Substitutions in a minibinder against a bacterial Ig-like domain-containing protein

The target, an Ig-like domain-containing protein from Bacilli, or possibly one domain of it: SAIDKDGNPVDFKDVTVEGTVDTTKAGTYEVTYSYDGVTSKATITVKAIQTAVNVHDSTIYVESDWKASDNFDSAIDKDGNPVDFKDVTVEGTVDTTKAGTYEVTYSYDGVTSKATITVKAIQTAVNVHDSTLYIGTEWKAS

The starting design, a 64-residue minibinder: MLLLTKEQAQKLAQEILEEAEKIMAEYLKQGKNSSLTIEIEEVDKKKGLYKVTYSMKEVENENN

The two are predicted to dock like this:
């Protein structure tokens, strides 16, 4: 339909759109809309928020010393700047006296990462090359 | 907060853009510019989960 001066409906299926947006790539995009000589611009900003908490899994033996910083690699704020571990929230515990699998959660600014810490009992290899395995049994007791 | 795979986040970002097009066309009727920001954040790297947020506004310019 025709444009009127009071902004009454125009059939916007006839609006020309120039410009493209790739929502998979961070960047700033401009799209121009036009109809019958009237134009407007839309600015589309696609941001990849850089906040990150990087941790790693580990395996330790029963009675090892452990602290939360052992599994922490780095944290980065929304602008890409480093974040000190003291500012990272840590939830979860590791019972170093008991074999098992433990999960510790590291968080910063709503971003989380989980580290799995496996605590293993000390295991003695009993597959020796001589014909007697009794020594292997004594090692287990030590 | 809605946690999404990468493919789901990309699809949602595209759907947000498509719905925003209708609003941008309305701003054309008013002779006004607009701004859309889509923020995509990986919130769980181990599971590959993302959060998508957006905001849209009328852009003030000297012709308004």
């Amino acid at each position: 339909s025709a444009i009127d001066k009071d902004g009454n409906p125009v059939d916007f299926k006839d609006v020309t759109v120039e410009g493209t947006v790739d929502t998979t790539k961070a960047g700033t995009y401009e799209v121009t809309y036009s109809y019958d000589g009237v134009t407007s611009k839309a600015t589309i900003t696609v941001k990849a928020i850089q906040t990150a908490v990087n941790v790693h899994d580990s395996t330790i033996y029963v009675e090892s010393d452990w602290k939360a910083s052992d599994n922490f690699d780095s944290a980065i704020d929304k602008d890409g700047n480093p974040v000190d571990f003291k500012d990272v929230t840590v939830e979860g515990t590791v019972d170093t006296t008991k074999a098992g699998t433990y999960e510790v959660t590291y968080s910063y600014d709503g971003v989380t990462s989980k580290a799995t810490i496996t605590v293993k009992a000390i295991q003695t290899a009993v597959n020796v090359h001589d014909s007697t395995l009794y020594i292997g049994t004594e090692w287990k007791a030590s | 907060m809605l946690l999404l795979t990468k493919e789901q986040a990309q699809k949602l970002a595209q759907e947000i853009l498509e719905e925003a097009e209708k609003i941008m066309a309305e701003y054309l009727k008013q002779g006004k510019n607009s701004s859309l920001t889509i923020e995509i954040e990986e919130v769980d790297k181990k599971k590959g989960l993302y959060k998508v947020t957006y905001s849209m506004k009328e852009v003030e310019n000297e012709n308004n």

The site is built around a strand edge. The binder's first strand pairs with it through backbone hydrogen bonds from S34, L36, I38 and I40 to target K41, T43, T45, K47 and I49, then continues toward target V111 and T112. The binder's first helix lies alongside, with L17 against target V21 and T23, and M24 against target Y33, A42 and I44. Every structure and binding effect here is computed, not measured. Substitutions are always in the binder, and target residues are marked as such.

The first mutant combines I40V and E41K, and by prediction it may well bind the target more tightly than the starting design. Valine keeps the strand's backbone pairing with target K47 and I49. At position 41, glutamate rests against target I49 and V111. Lysine keeps those contacts, reaches target T51, and forms a salt bridge and a hydrogen bond to the backbone at target D109. Replacing a negative charge near an aspartate plausibly helps, though this mutant cannot separate the substitutions. Both are carried forward.

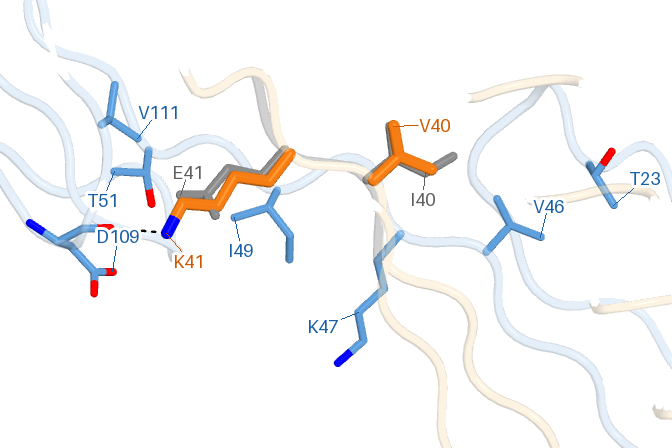
I40V and E41K near target K47, I49, T51, D109 and V111, with old side chains gray, new ones orange and target residues blue. The close-ups each come from a single predicted structure, whose polar contacts are dashed; the text goes by what most predictions agree on, which may be fewer bonds.

The binder with E21D in the helix and E39F in the strand is a weaker predicted hit than the best design so far. E21 only grazes target F12 and Y33, whereas aspartate settles against both and hydrogen-bonds to the tyrosine. Phenylalanine touches target K47 and I49 as E39 does. These contacts do not explain the decline, although losing a negative charge beside target K47 could contribute. Neither substitution is kept.

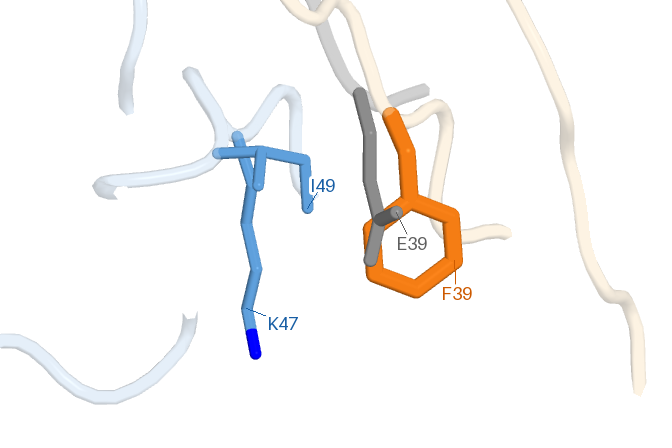
E39F beside target K47 and I49.

Under the helix substitutions A25R and L28A, predicted binding is improved. A25 touches target F12, while arginine lies against target V15 and hydrogen-bonds to its backbone. L28 spreads over target V15, Y33, S34, V38, T39 and S40, and alanine retains only the tyrosine contact. Binder K29 now meets target V15 and Y35. A smaller residue at 28 may let the helix seat differently, but neither change is isolated. Both join the best design so far.

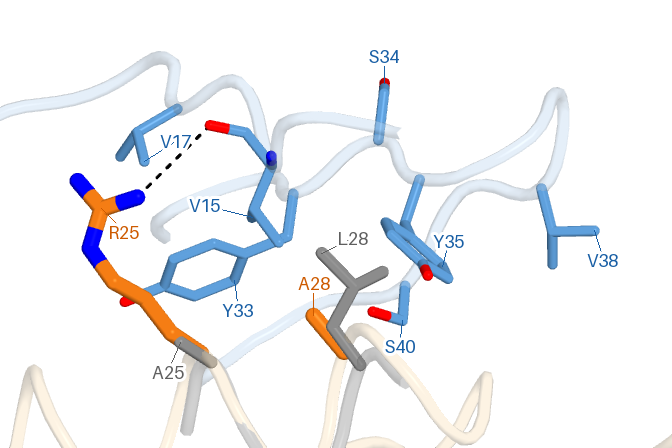
A25R and L28A among target V15, Y33, Y35, V38 and S40.

R25L yields a binder expected to grip the target just as firmly as the best design so far. Leucine stays against target V15 but cannot make arginine's hydrogen bond to its backbone. That bond and the positive charge therefore appear dispensable, at least when a nonpolar side chain preserves the contact. R25 stays.

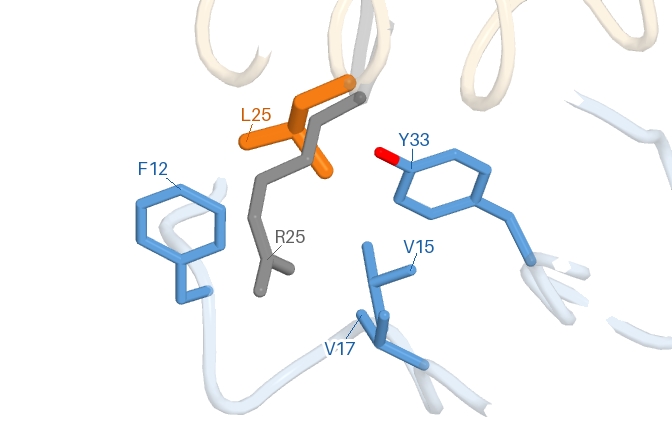
R25L with target F12, V15, V17 and Y33.

V40I restores the original strand residue, and the computed call is no difference. Either residue pairs through its backbone with target K47 and I49. Elsewhere, E39 gains a salt bridge to target K47 and K46 a hydrogen bond to the backbone of target K114, without evident benefit. The neutral reversal suggests that E41K accounts for the first mutant's gain. V40 is retained.

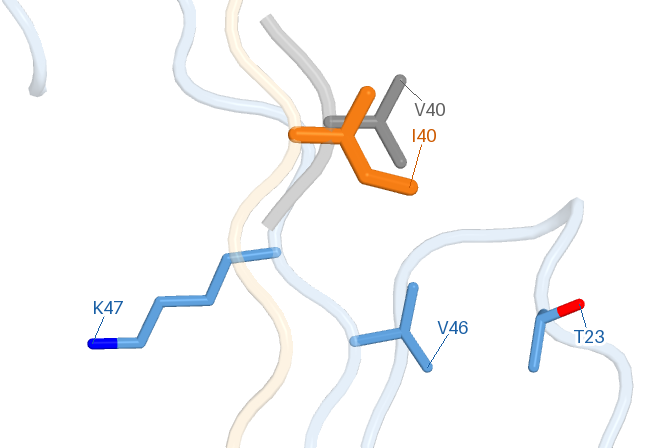
V40I near target T23, V46 and K47.

In the T37N mutant, predicted recognition of the target is intact. Threonine leans on target K47, while asparagine instead hydrogen-bonds to target T45, further along the same strand. The exchange seems to be an even one for these small polar side chains, and the best design so far keeps T37.

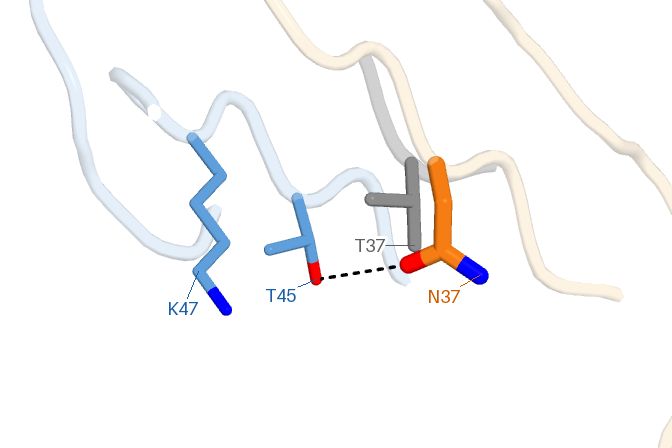
T37N alongside target T45 and K47.

The mutant with K29M and V40N may well bind less tightly than the best design so far, according to the prediction. In the helix, K29 contacts target V15 and Y35 and forms a salt bridge with target D11. Methionine keeps the nonpolar contacts and adds target F12, but loses the bridge. N40 preserves the backbone pairing, although asparagine generally suits a strand less well than valine. Either change could be responsible, and both are dropped.

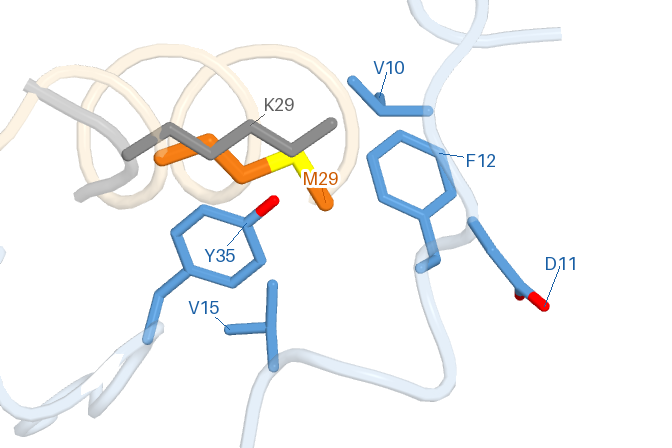
K29M with target V10, D11, F12, V15 and Y35.

The binder with V40M is a comparable predicted hit to the best design so far. Methionine makes the same backbone bonds to target K47 and I49 as valine, and binder E39 picks up a salt bridge with that lysine. Position 40 appears to work mainly through its backbone, accepting nonpolar side chains of different sizes. Valine remains.

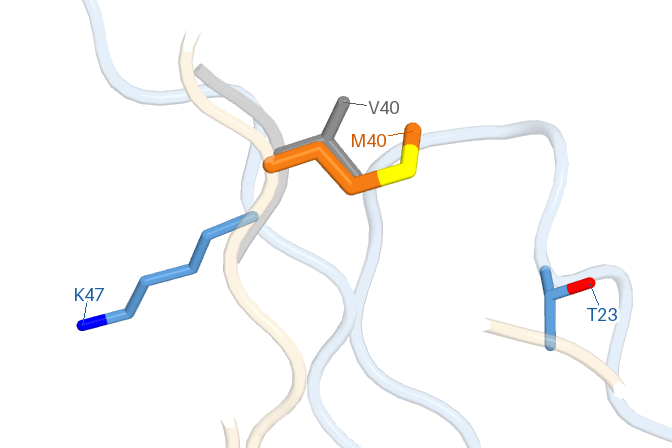
V40M near target T23 and K47.

Under K29I, modelled binding is impaired. Isoleucine keeps lysine's contacts with target V15 and Y35 and adds target D4, V10 and F12, while binder R25 and E26 also engage that phenylalanine. The salt bridge to target D11 disappears, as it does with methionine. Since this substitution stands alone, it suggests that a flexible, positive side chain is worth more here than broader nonpolar contact. K29 stays.

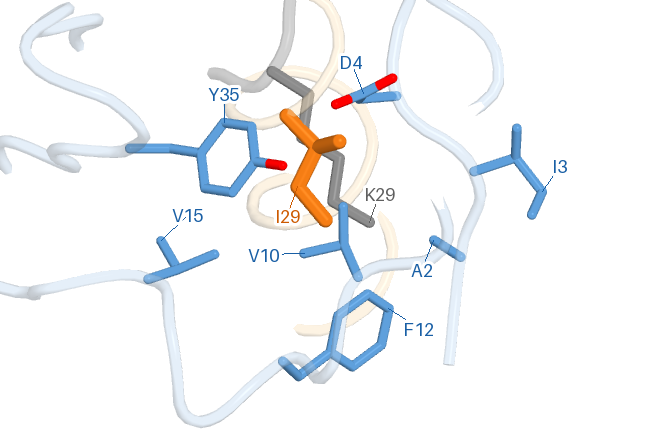
K29I among target D4, V10, F12, V15 and Y35.

K32H yields a binder predicted to hold the target as firmly as the best design so far. The position is in the loop between helix and strand, where lysine and histidine alike only brush target S40. There is probably little interaction to gain or lose, and the substitution is not adopted.

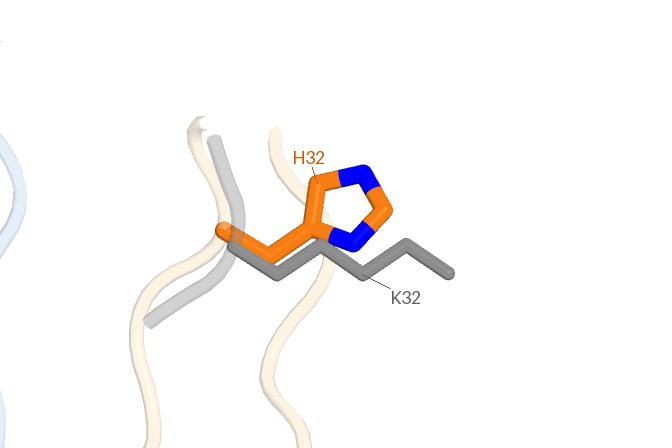
K32H, with no target residue near enough to be drawn.

For Q10S with M24V, both in the helix, the computed call is worse. Q10 rests on target T24, whereas the shorter serine only skims target T23. Valine keeps methionine's contacts with target Y33 and A42 but falls short of target I44. Reduced coverage of this hydrophobic patch is a plausible cost, as is valine's lower helix propensity, but the loss at position 10 may matter too. Neither is carried forward.

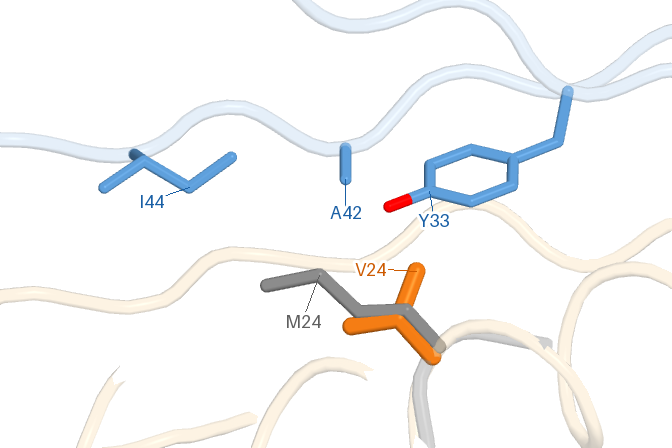
M24V facing target Y33, A42 and I44.

In the S34Y mutant, predicted recognition of the target is poorer. At the start of the binder strand, tyrosine keeps serine's backbone bonds with target K41 and T43. However, binder M24 loses touch with target I44, the contact also lost with M24V. The bulky ring may disturb how the helix and strand sit together on the target. The best design so far keeps S34.

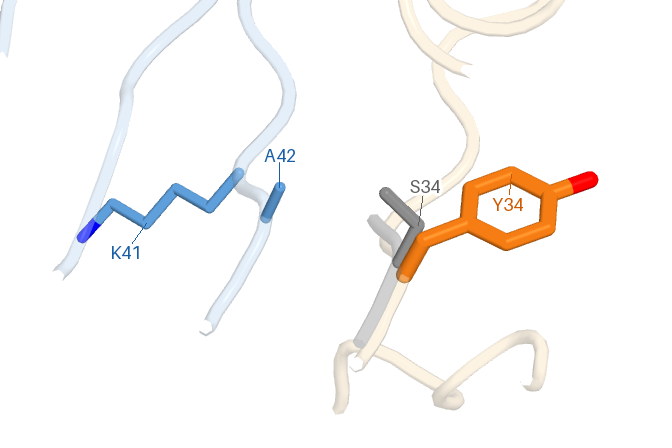
S34Y beside target K41 and A42.

Taken alone, K41L may well leave predicted binding as tight as in the best design so far. Leucine lies against target I49 and V111, giving up lysine's contact with target T51 and its salt bridge and hydrogen bond to target D109. The earlier gain may thus owe more to removing glutamate than to forming the bridge, or leucine's nonpolar contact may compensate. K41 is retained.

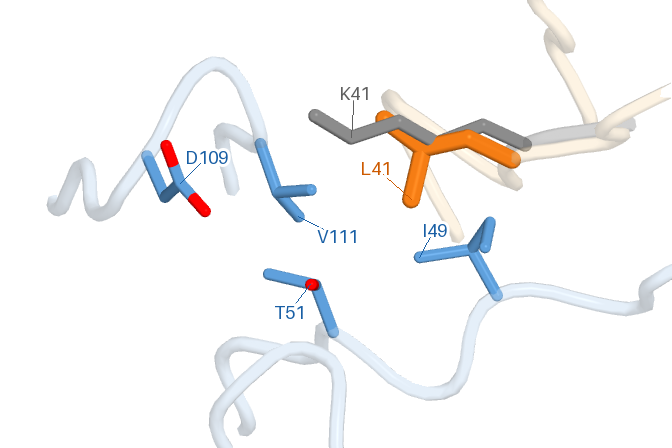
K41L with target I49, T51, D109 and V111.

The binder with K46N, in the loop after the strand, is a stronger predicted hit than the best design so far. Lysine makes only glancing contact with target K114 and T116. Asparagine sits against target K114 and hydrogen-bonds to its backbone. Nearby, V43 and K45 gain backbone hydrogen bonds to target T112, and K45 meets target V111. Removing a positive charge next to a target lysine plausibly lets this whole segment draw closer. N46 is carried forward.

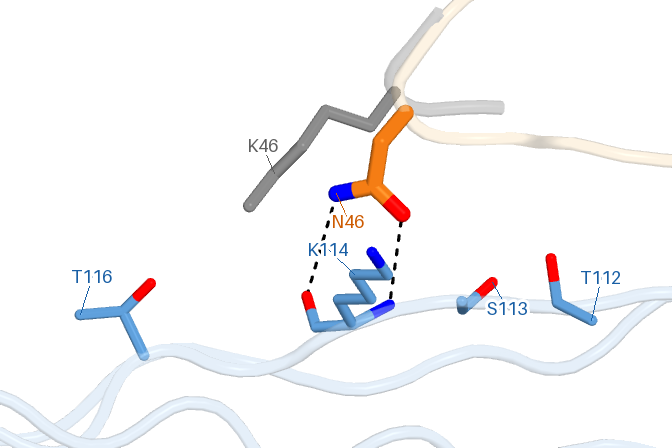
K46N near target T112, S113, K114 and T116.

Under the strand substitutions E39D and K41Q, computed binding is impaired. E39 spans target K47 and I49, but the shorter aspartate reaches only the isoleucine. Glutamine keeps lysine's contacts with target I49 and V111 while losing target T51 and D109, and binder K45 slips off target V111. Because K41L tolerates losing the bridge, E39D is a reasonable suspect, though glutamine need not behave like leucine. Both are discarded.

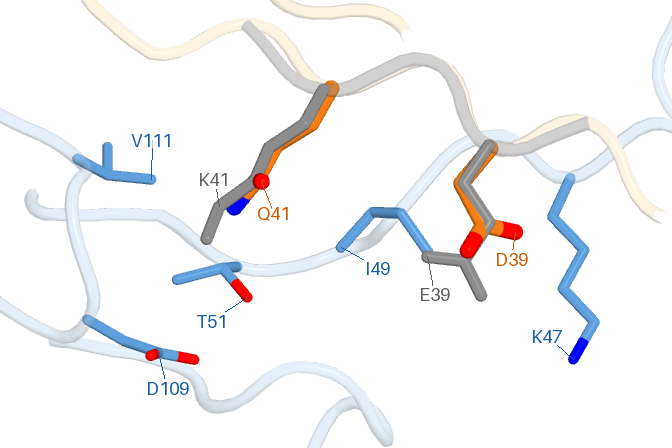
E39D and K41Q along target K47, I49, T51, D109 and V111.

E39I with K45R yields a binder expected to grip less firmly than the best design so far. Isoleucine keeps glutamate's contacts with target K47 and I49, without the charge. In the loop, arginine preserves the backbone pairing with target T112 but loses lysine's contacts with target A52, V111 and S113. Binder K41 also loses target T51 and its bridge to target D109, and V43 loses a hydrogen bond to target T112. This end of the interface seems to loosen, through either substitution or both. Neither is kept.

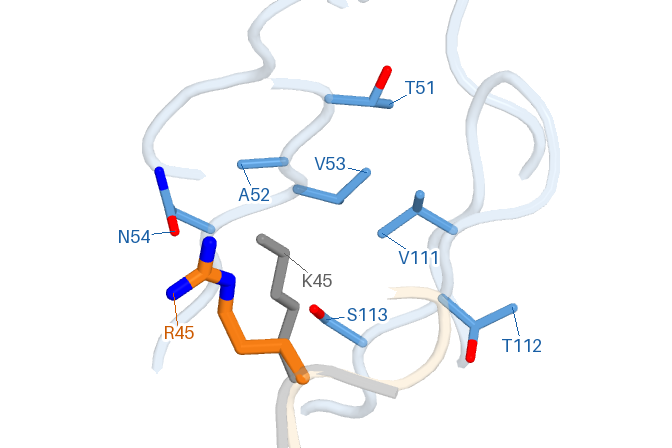
K45R among target A52, N54, V111, T112 and S113.

For S35T in the strand, the computed call is no difference. Serine and threonine both scarcely reach target T43, so the added methyl group appears to offer little. Further along, K45 gains a hydrogen bond to target N54 and leaves target V111, while V43 loses a hydrogen bond to target T112, with no net effect. S35 stays.

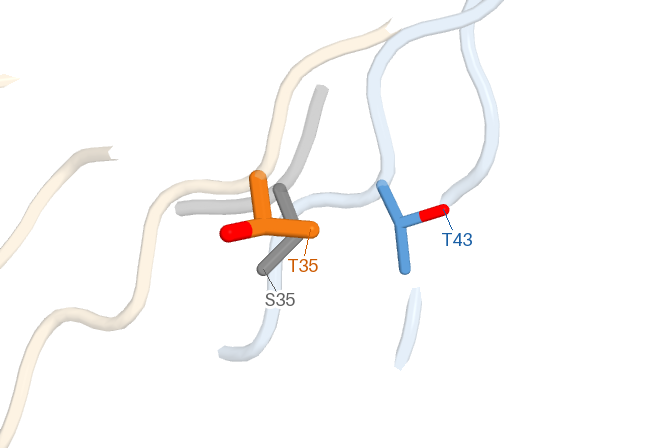
S35T next to target T43.

The best design overall carries A25R, L28A, I40V, E41K and K46N. It is predicted to bind far better than the starting design, and its interface is modelled with confidence.

Its sequence: MLLLTKEQAQKLAQEILEEAEKIMREYAKQGKNSSLTIEVKEVDKNKGLYKVTYSMKEVENENN

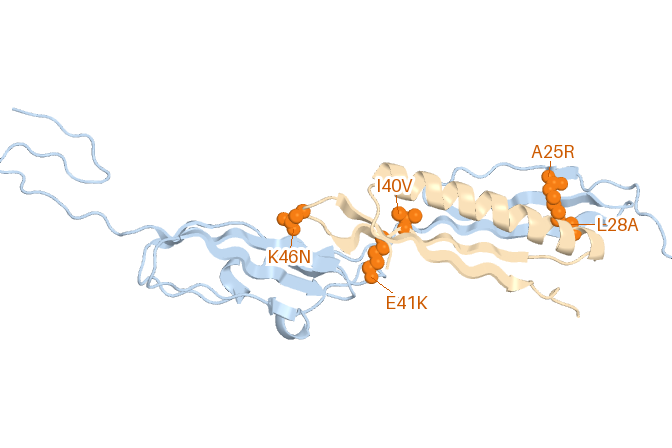
The final complex, with the target pale blue, the binder pale orange and side chains that differ from the start as orange spheres.

The predictions favor a binder that pairs a strand with target K41 through I49, using the backbones of positions 34, 36, 38 and 40, and continues onto target T112 through positions 43 and 45. Serine is preferred to bulky tyrosine at 34, while valine, isoleucine and methionine all serve at 40. Lysine or leucine suits 41, where glutamate near target D109 seems best avoided. At 46, neutral asparagine is favored over lysine beside target K114. E39 and K45 are prudent to keep, although their replacements appear only alongside other substitutions. Positions 32, 35 and 37 tolerate the changes tried.

On the helix, the favored design covers target V21 and T23 with L17, and target Y33, A42 and I44 with the long, nonpolar M24. It combines a small residue at 28 with arginine or leucine at 25, against target V15. Lysine is preferred at 29, near target D11, even though the final model shows it contacting only target V15 and Y35. The predictions argue against making position 29 hydrophobic, and suggest avoiding changes that pull position 24 away from target I44.